Student: Which surface of the target does this nanobody cover?

Tutor: An exposed strand and the neighboring helices and loops of a putative bacterial pre-16S rRNA nuclease. All structures and binding effects here come from computation, not measurement.

Student: These are the sequences, with residues numbered sequentially along each chain.

Target: MSRIEIDEFIKNLNKDAVLLCLDVGTKTIGLATGNLTSYTGSSLKTIRRTKFSLDYKALNDVIEDFNITALVIGYPLNMDGTENRQCQSVRDFARELENRGLRLPYLFWDERLSTDSVDRYLDESVSKRKAKEKGIVDAFAAQLILERVLNVIQEKHIA

Starting nanobody: DVQLVESGGGLVHPGGSLRLSCAASGRTFSTLAMGWFRQAPGKDREFVAAILPVGDDAYYADSVQGRFTISRDNDKNSVYLQMNSLKPEDTAVYYCAAARNVLALYLGVGEIYWGRGTQVTVSS

Backbone model:
Amino acid sequence: MSRIEIDEFIKNLNKDAVLLCLDVGTKTIGLATGNLTSYTGSSLKTIRRTKFSLDYKALNDVIEDFNITALVIGYPLNMDGTENRQCQSVRDFARELENRGLRLPYLFWDERLSTDSVDRYLDESVSKRKAKEKGIVDAFAAQLILERVLNVIQEKHIA
Amino acid sequence: DVQLVESGGGLVHPGGSLRLSCAASGRTFSTLAMGWFRQAPGKDREFVAAILPVGDDAYYADSVQGRFTISRDNDKNSVYLQMNSLKPEDTAVYYCAAARNVLALYLGVGEIYWGRGTQVTVSS
Repeated sequence: MSRIEIDEFIKNLNKDAVLLCLDVGTKTIGLATGNLTSYTGSSLKTIRRTKFSLDYKALNDVIEDFNITALVIGYPLNMDGTENRQCQSVRDFARELENRGLRLPYLFWDERLSTDSVDRYLDESVSKRKAKEKGIVDAFAAQLILERVLNVIQEKHIA
Repeated sequence: DVQLVESGGGLVHPGGSLRLSCAASGRTFSTLAMGWFRQAPGKDREFVAAILPVGDDAYYADSVQGRFTISRDNDKNSVYLQMNSLKPEDTAVYYCAAARNVLALYLGVGEIYWGRGTQVTVSS
């Protein structure tokens, strides 16, 4: 499971690592990037999914353009910590990336806490439904996931 | 620690067009969401447009949809606002803005880097 692998993931990172976080949904993939200098994330893009070959091309273009060296993939556990059909879809997506020749190390990360943070941001606006429908939220959700991982990495490097 | 400098403002007749430019300096332009806000005298600053760092995903206020187009050129560290079919109510100081996430720009909250503004006046 991805939480057990966090220490192995960190062990294999170098100081020049550039991370890309994927929030893989049924209709979209939210993307965010960050590095180990500032330990902050930035929202990059929301891929509108059509078919895997096109989704992969869009993802690979980002990986190349930003010199990505490692991936963080959100893992949508049920609130009780059990796996579900969406978890299987995420595992299948990662397997398809490997089948296409992607060789980057990747970490699955528990998404359960990131959804609450996005909802807190949206409680402040009358345009909440409009923002969700435009997919703006998806790239931001990926950023929140990534920033939690970056915080863990930072804490372990300081310790 | 990004600096934003707007240009291209001026006086134009109703129905006219202007193109605003915003030059960014400092690190991280390629990972910043970019946008435009405006502030008319006596009013709050309002969202105009935003664009994600990658691709052509752009978002607009309802009042400018179909008339304004945001674009970016990452090679030149620049963002643009093409304003067509201008109306007197578009008169305002226009601010370039940048943020690490596009939701911050869309909602006008959080950490936003601001330019100094450029005046656009639409008058007969």

Each variant is compared with the parent, the best design so far. What are tryptophan in place of Ser30 and valine in place of Pro53 likely to do to binding?

Tutor: Likely diminish it. In CDR1, tryptophan only grazes target Phe66, as serine does. In CDR2, Val53 gains a backbone hydrogen bond to target Leu44 but gives up proline's contact with target Ser43. Binder Asp62 also loses its salt bridge to target Lys130. Either mutation could be responsible.

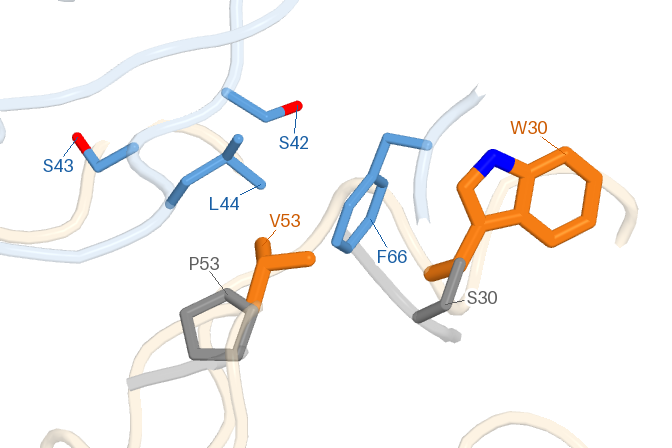
Trp30 and Val53 near target Ser43, Leu44 and Phe66, with old side chains gray, new ones orange and target residues blue. Here and below, any dashes link polar atoms that lie close in one sampled model; only those that persist from model to model count as bonds in the text.

Student: Is lysine in place of Val109, in CDR3, predicted to improve on the parent?

Tutor: No, they are roughly equal. Valine has no lasting target contact, while lysine rests against target Tyr121 and hydrogen-bonds to its backbone, apparently to little benefit.

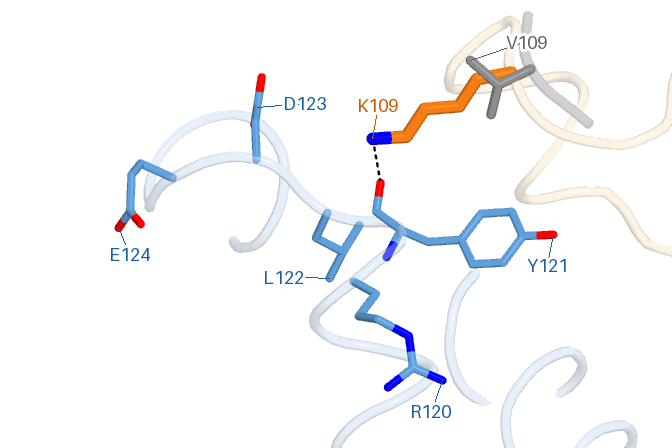
Lysine in place of Val109, with target Tyr121 and Glu124.

Student: What is the expected outcome of proline in place of Asn101 with tryptophan in place of Val102?

Tutor: Probably much weaker binding, and no reliable bound arrangement emerges. In the parent's CDR3, Asn101 lies against target Phe140, and Val102 brushes target Ser43 and Ile136. Proline may distort the loop, or tryptophan may not fit.

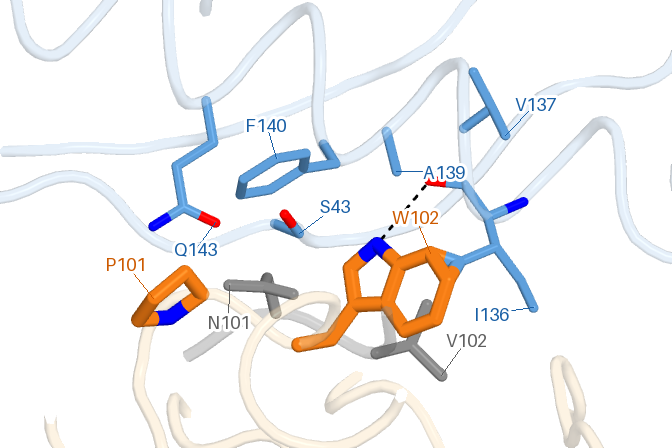
Pro101 and Trp102, with target Ser43, Ile136 and Phe140.

Student: How would you characterize glutamate in place of Gly55?

Tutor: Impaired binding is predicted. This CDR2 glycine just reaches target Lys45, whereas glutamate holds no contact despite its complementary charge. The loop may need glycine's backbone freedom.

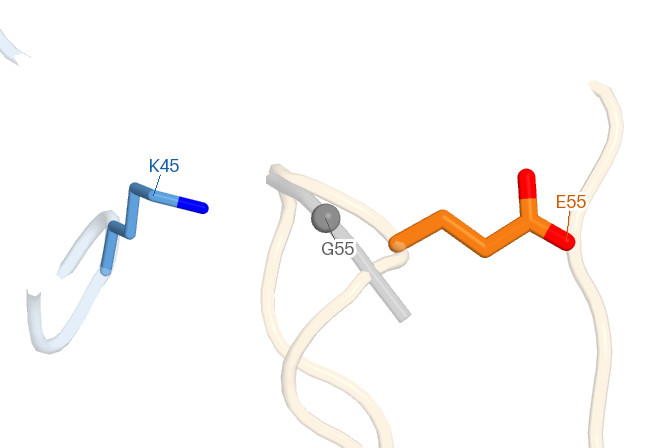
Glutamate in place of Gly55, with target Lys45.

Student: Could arginine in place of Ser30, with lysine in place of Val109, weaken the interaction?

Tutor: Unlikely; it is predicted to strengthen it, and this becomes the parent. Arg30 skims target Phe66 as serine does, and Lys109 now lightly touches target Tyr121 and Glu124. Lysine alone makes little difference, which points to arginine or the combination, though these faint contacts don't explain the gain.

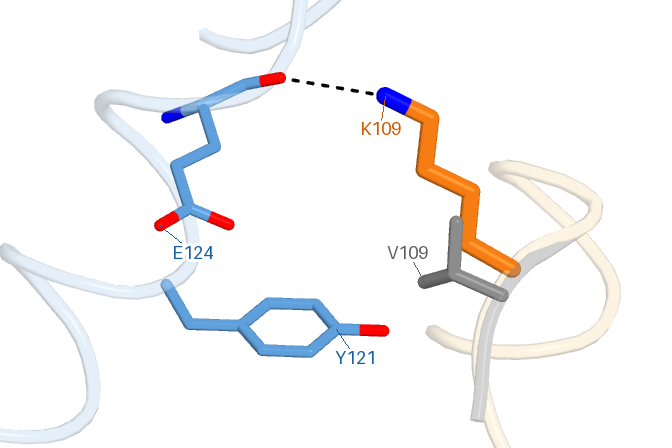
Lysine in place of Val109, beside target Tyr121 and Glu124.

Student: What is asparagine in place of Lys109 likely to do?

Tutor: Likely nothing. The light contacts with target Tyr121 and Glu124 vanish without a clear predicted cost, suggesting a peripheral position. Lys109 stays.

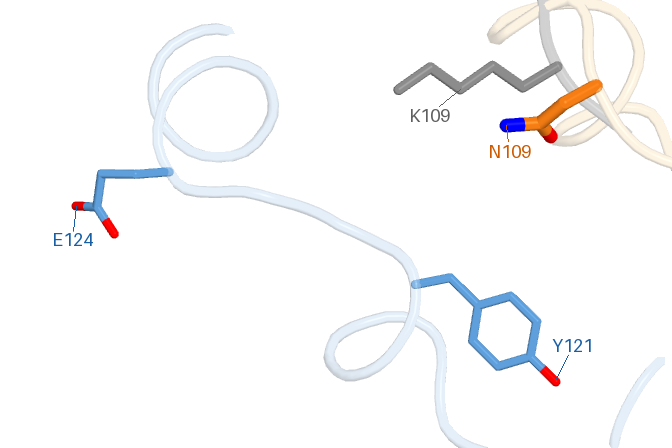
Asparagine in place of Lys109, with target Tyr121 and Glu124.

Student: Are histidine in place of Pro53 and isoleucine in place of Tyr106 predicted to be an improvement?

Tutor: No, a large step backward. His53 keeps target Leu44 but loses Ser43. In CDR3, tyrosine spreads across target Lys130, Ala131, Lys134 and Ile136, while the smaller isoleucine reaches only Val126 and Ile136. Both losses may matter, and a new salt bridge from binder Arg30 to target Asp65 doesn't compensate.

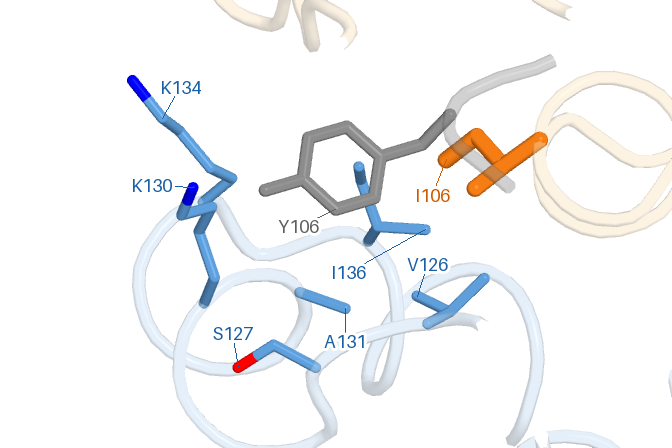
Isoleucine in place of Tyr106, with target Val126, Lys130, Ala131, Lys134 and Ile136.

Student: What should we expect from glutamate in place of Tyr106?

Tutor: Probably unchanged binding. Glutamate trades the ring's broad packing for a salt bridge to target Lys134. Elsewhere, binder Val102 settles against target Ile136, while binder Val54 loses its backbone hydrogen bond to target Leu44. Gains and losses may cancel, and Tyr106 stays.

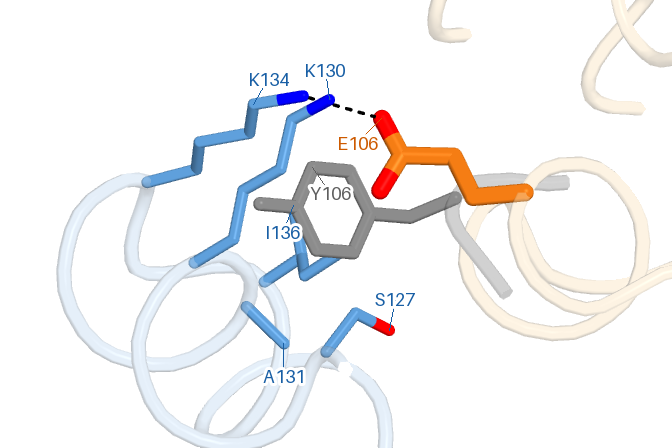
Glutamate in place of Tyr106, with target Lys130, Lys134 and Ile136.

Student: Characterize the outcome of alanine in place of Val54 with arginine in place of Tyr106.

Tutor: Improved binding is predicted, and both carry forward. Ala54 keeps the backbone bond to target Leu44 and the contact with Lys45, but sheds valine's packing against Leu44 and Phe66. Arg106 lies along target Ile136 and forms a salt bridge with Glu133, despite the like charge of target Arg129 nearby. Its long chain offers both packing and charge, a plausible benefit, but the two mutations aren't separated.

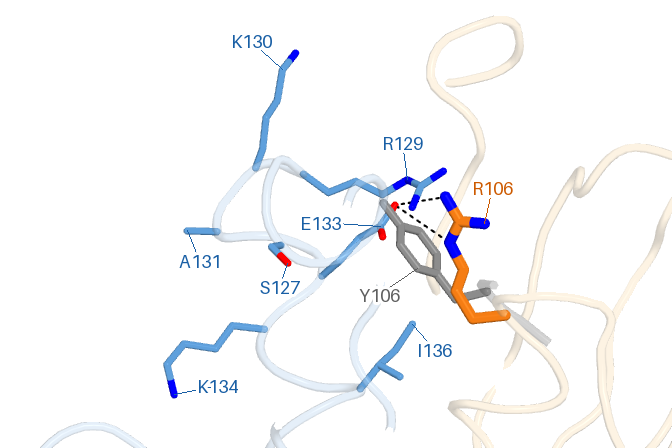
Arginine in place of Tyr106, with target Arg129, Glu133 and Ile136.

Student: Could alanine in place of Pro53, with valine in place of Ala54, weaken the interaction?

Tutor: Yes, it likely does. Valine regains its packing against target Leu44 and Phe66. Ala53 adds a backbone bond to Leu44 but loses target Ser43, just as Val53 does. Proline's rigid ring may help shape CDR2, although restoring valine could also contribute.

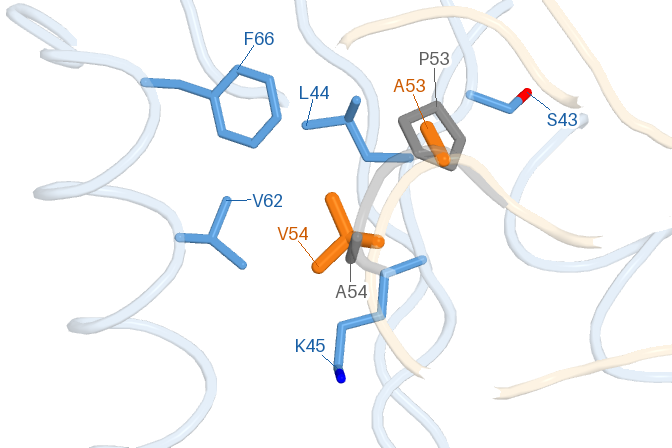
Ala53 and Val54, with target Ser43, Leu44, Lys45 and Phe66.

Student: What are tyrosines in place of both Asn101 and Arg106 likely to do to binding?

Tutor: Likely diminish it sharply. Tyr101 keeps target Phe140, adds Gln143 and hydrogen-bonds to Glu147. Tyr106 packs against target Ala131, Lys134 and Ile136, but the salt bridge to Glu133 is gone. That loss, or crowding at 101, may outweigh the added contacts.

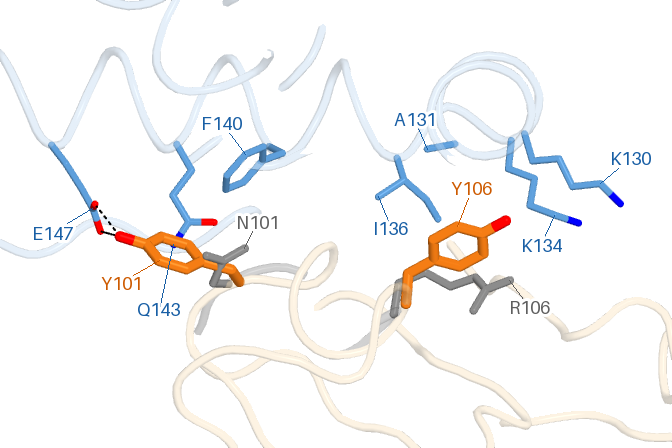
Tyr101 and Tyr106, with target Lys134, Ile136, Phe140, Gln143 and Glu147.

Student: Is serine in place of Ala104 predicted to beat the parent?

Tutor: No, it is about level. This CDR3 alanine has no steady partner, and serine only brushes target Tyr121, so the added hydroxyl seems to have little to do.

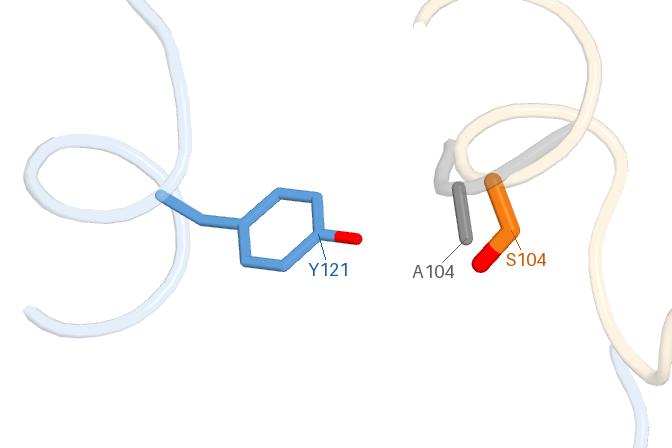
Serine in place of Ala104, with target Tyr121.

Student: What is the expected outcome of phenylalanine in place of Leu52?

Tutor: Probably improved binding, and it becomes the parent. This CDR2 leucine contacts target Leu44 and Lys45. Phenylalanine keeps both and also reaches target Ile136 and Ala139, so the larger ring seems to fill hydrophobic space between strand and helix. Binder Asn101 gains a hydrogen bond to target Gln143 as well.

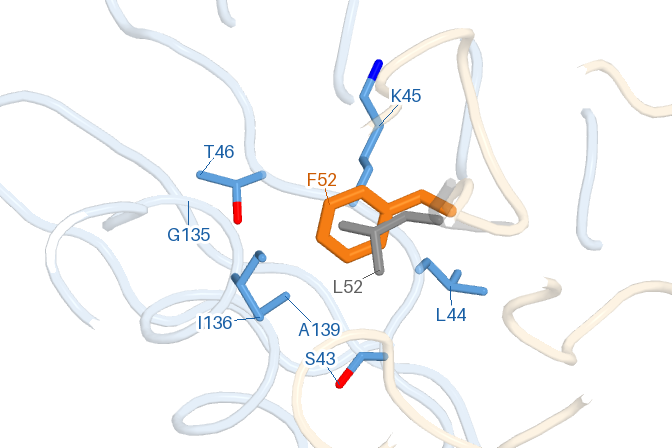
Phenylalanine in place of Leu52, with target Leu44, Lys45, Ile136 and Ala139.

Student: How would you characterize asparagine in place of Asp57 with isoleucine in place of Arg106?

Tutor: The prediction is impaired binding. In CDR2, aspartate lightly touches target Thr46 and Arg48, while neutral asparagine retains only Thr46. Ile106 keeps target Ile136 but cannot form the salt bridge to Glu133. Each mutation removes a charge near an opposite one, so either may cost something.

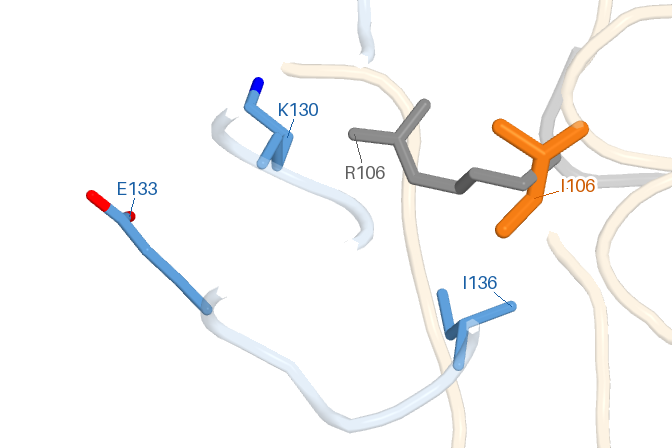
Isoleucine in place of Arg106, with target Glu133 and Ile136.

Student: Could tyrosine in place of Pro53, with asparagine in place of Val102, weaken the interaction?

Tutor: Yes, likely by a lot, and the complex cannot be modelled with confidence. In the parent, Pro53 fits against target Ser43 and Leu44, and Val102 against target Ile136. Tyrosine may crowd the strand, or polar asparagine may suit that hydrophobic neighbor poorly.

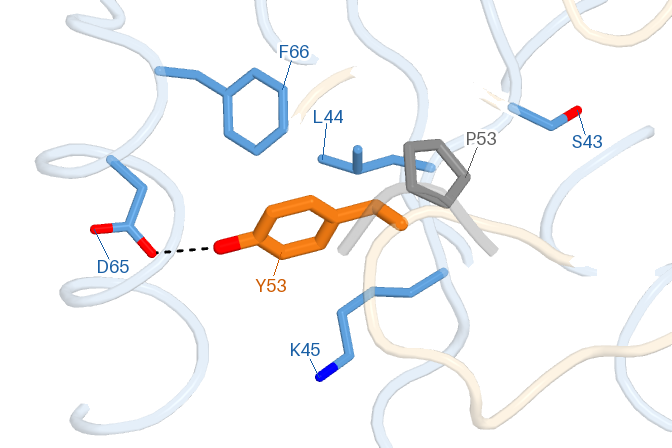
Tyrosine in place of Pro53, with target Ser43, Leu44 and Phe66.

Student: Which design is best overall?

Tutor: The one carrying Arg30, Phe52, Ala54, Arg106 and Lys109. It is predicted to bind far better than the starting nanobody, with a confidently modelled interface.

Final nanobody: DVQLVESGGGLVHPGGSLRLSCAASGRTFRTLAMGWFRQAPGKDREFVAAIFPAGDDAYYADSVQGRFTISRDNDKNSVYLQMNSLKPEDTAVYYCAAARNVLALRLGKGEIYWGRGTQVTVSS

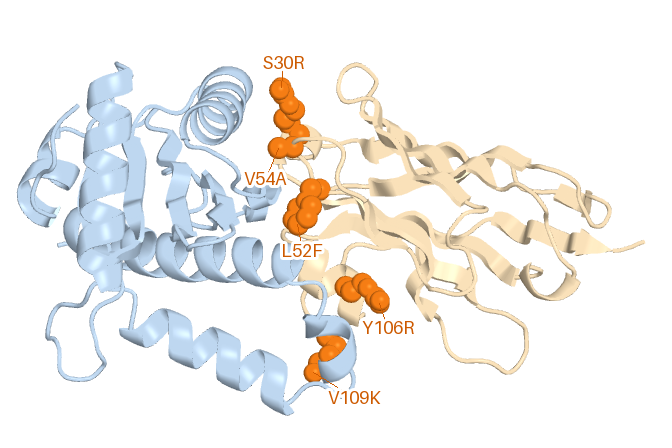
The final complex, with the target pale blue, the binder pale orange and side chains that differ from the start as orange spheres.

Student: So what does this target want from a binder?

Tutor: The predictions favor a binder that grips the strand and helix together. Binder Arg100 and Ala54 form backbone hydrogen bonds with target Ser43 and Leu44, and Arg100, which is never varied, also pairs with target Glu147. Hydrophobic Phe52, Val102 and Leu103 surround target Ile136, and the aromatic ring at 52 is the clearest single gain.

At the edges, they favor arginine at 106 facing target Glu133, alongside alanine at 54, and probably arginine at 30. Positions 104 and 109 tolerate the mutations tried.

Avoid glutamate at 55, and be wary of replacing Pro53, Asn101 or Val102 or putting isoleucine at 106. Every such variant is predicted to bind worse, although apart from Glu55 those mutations come in pairs, leaving individual blame uncertain.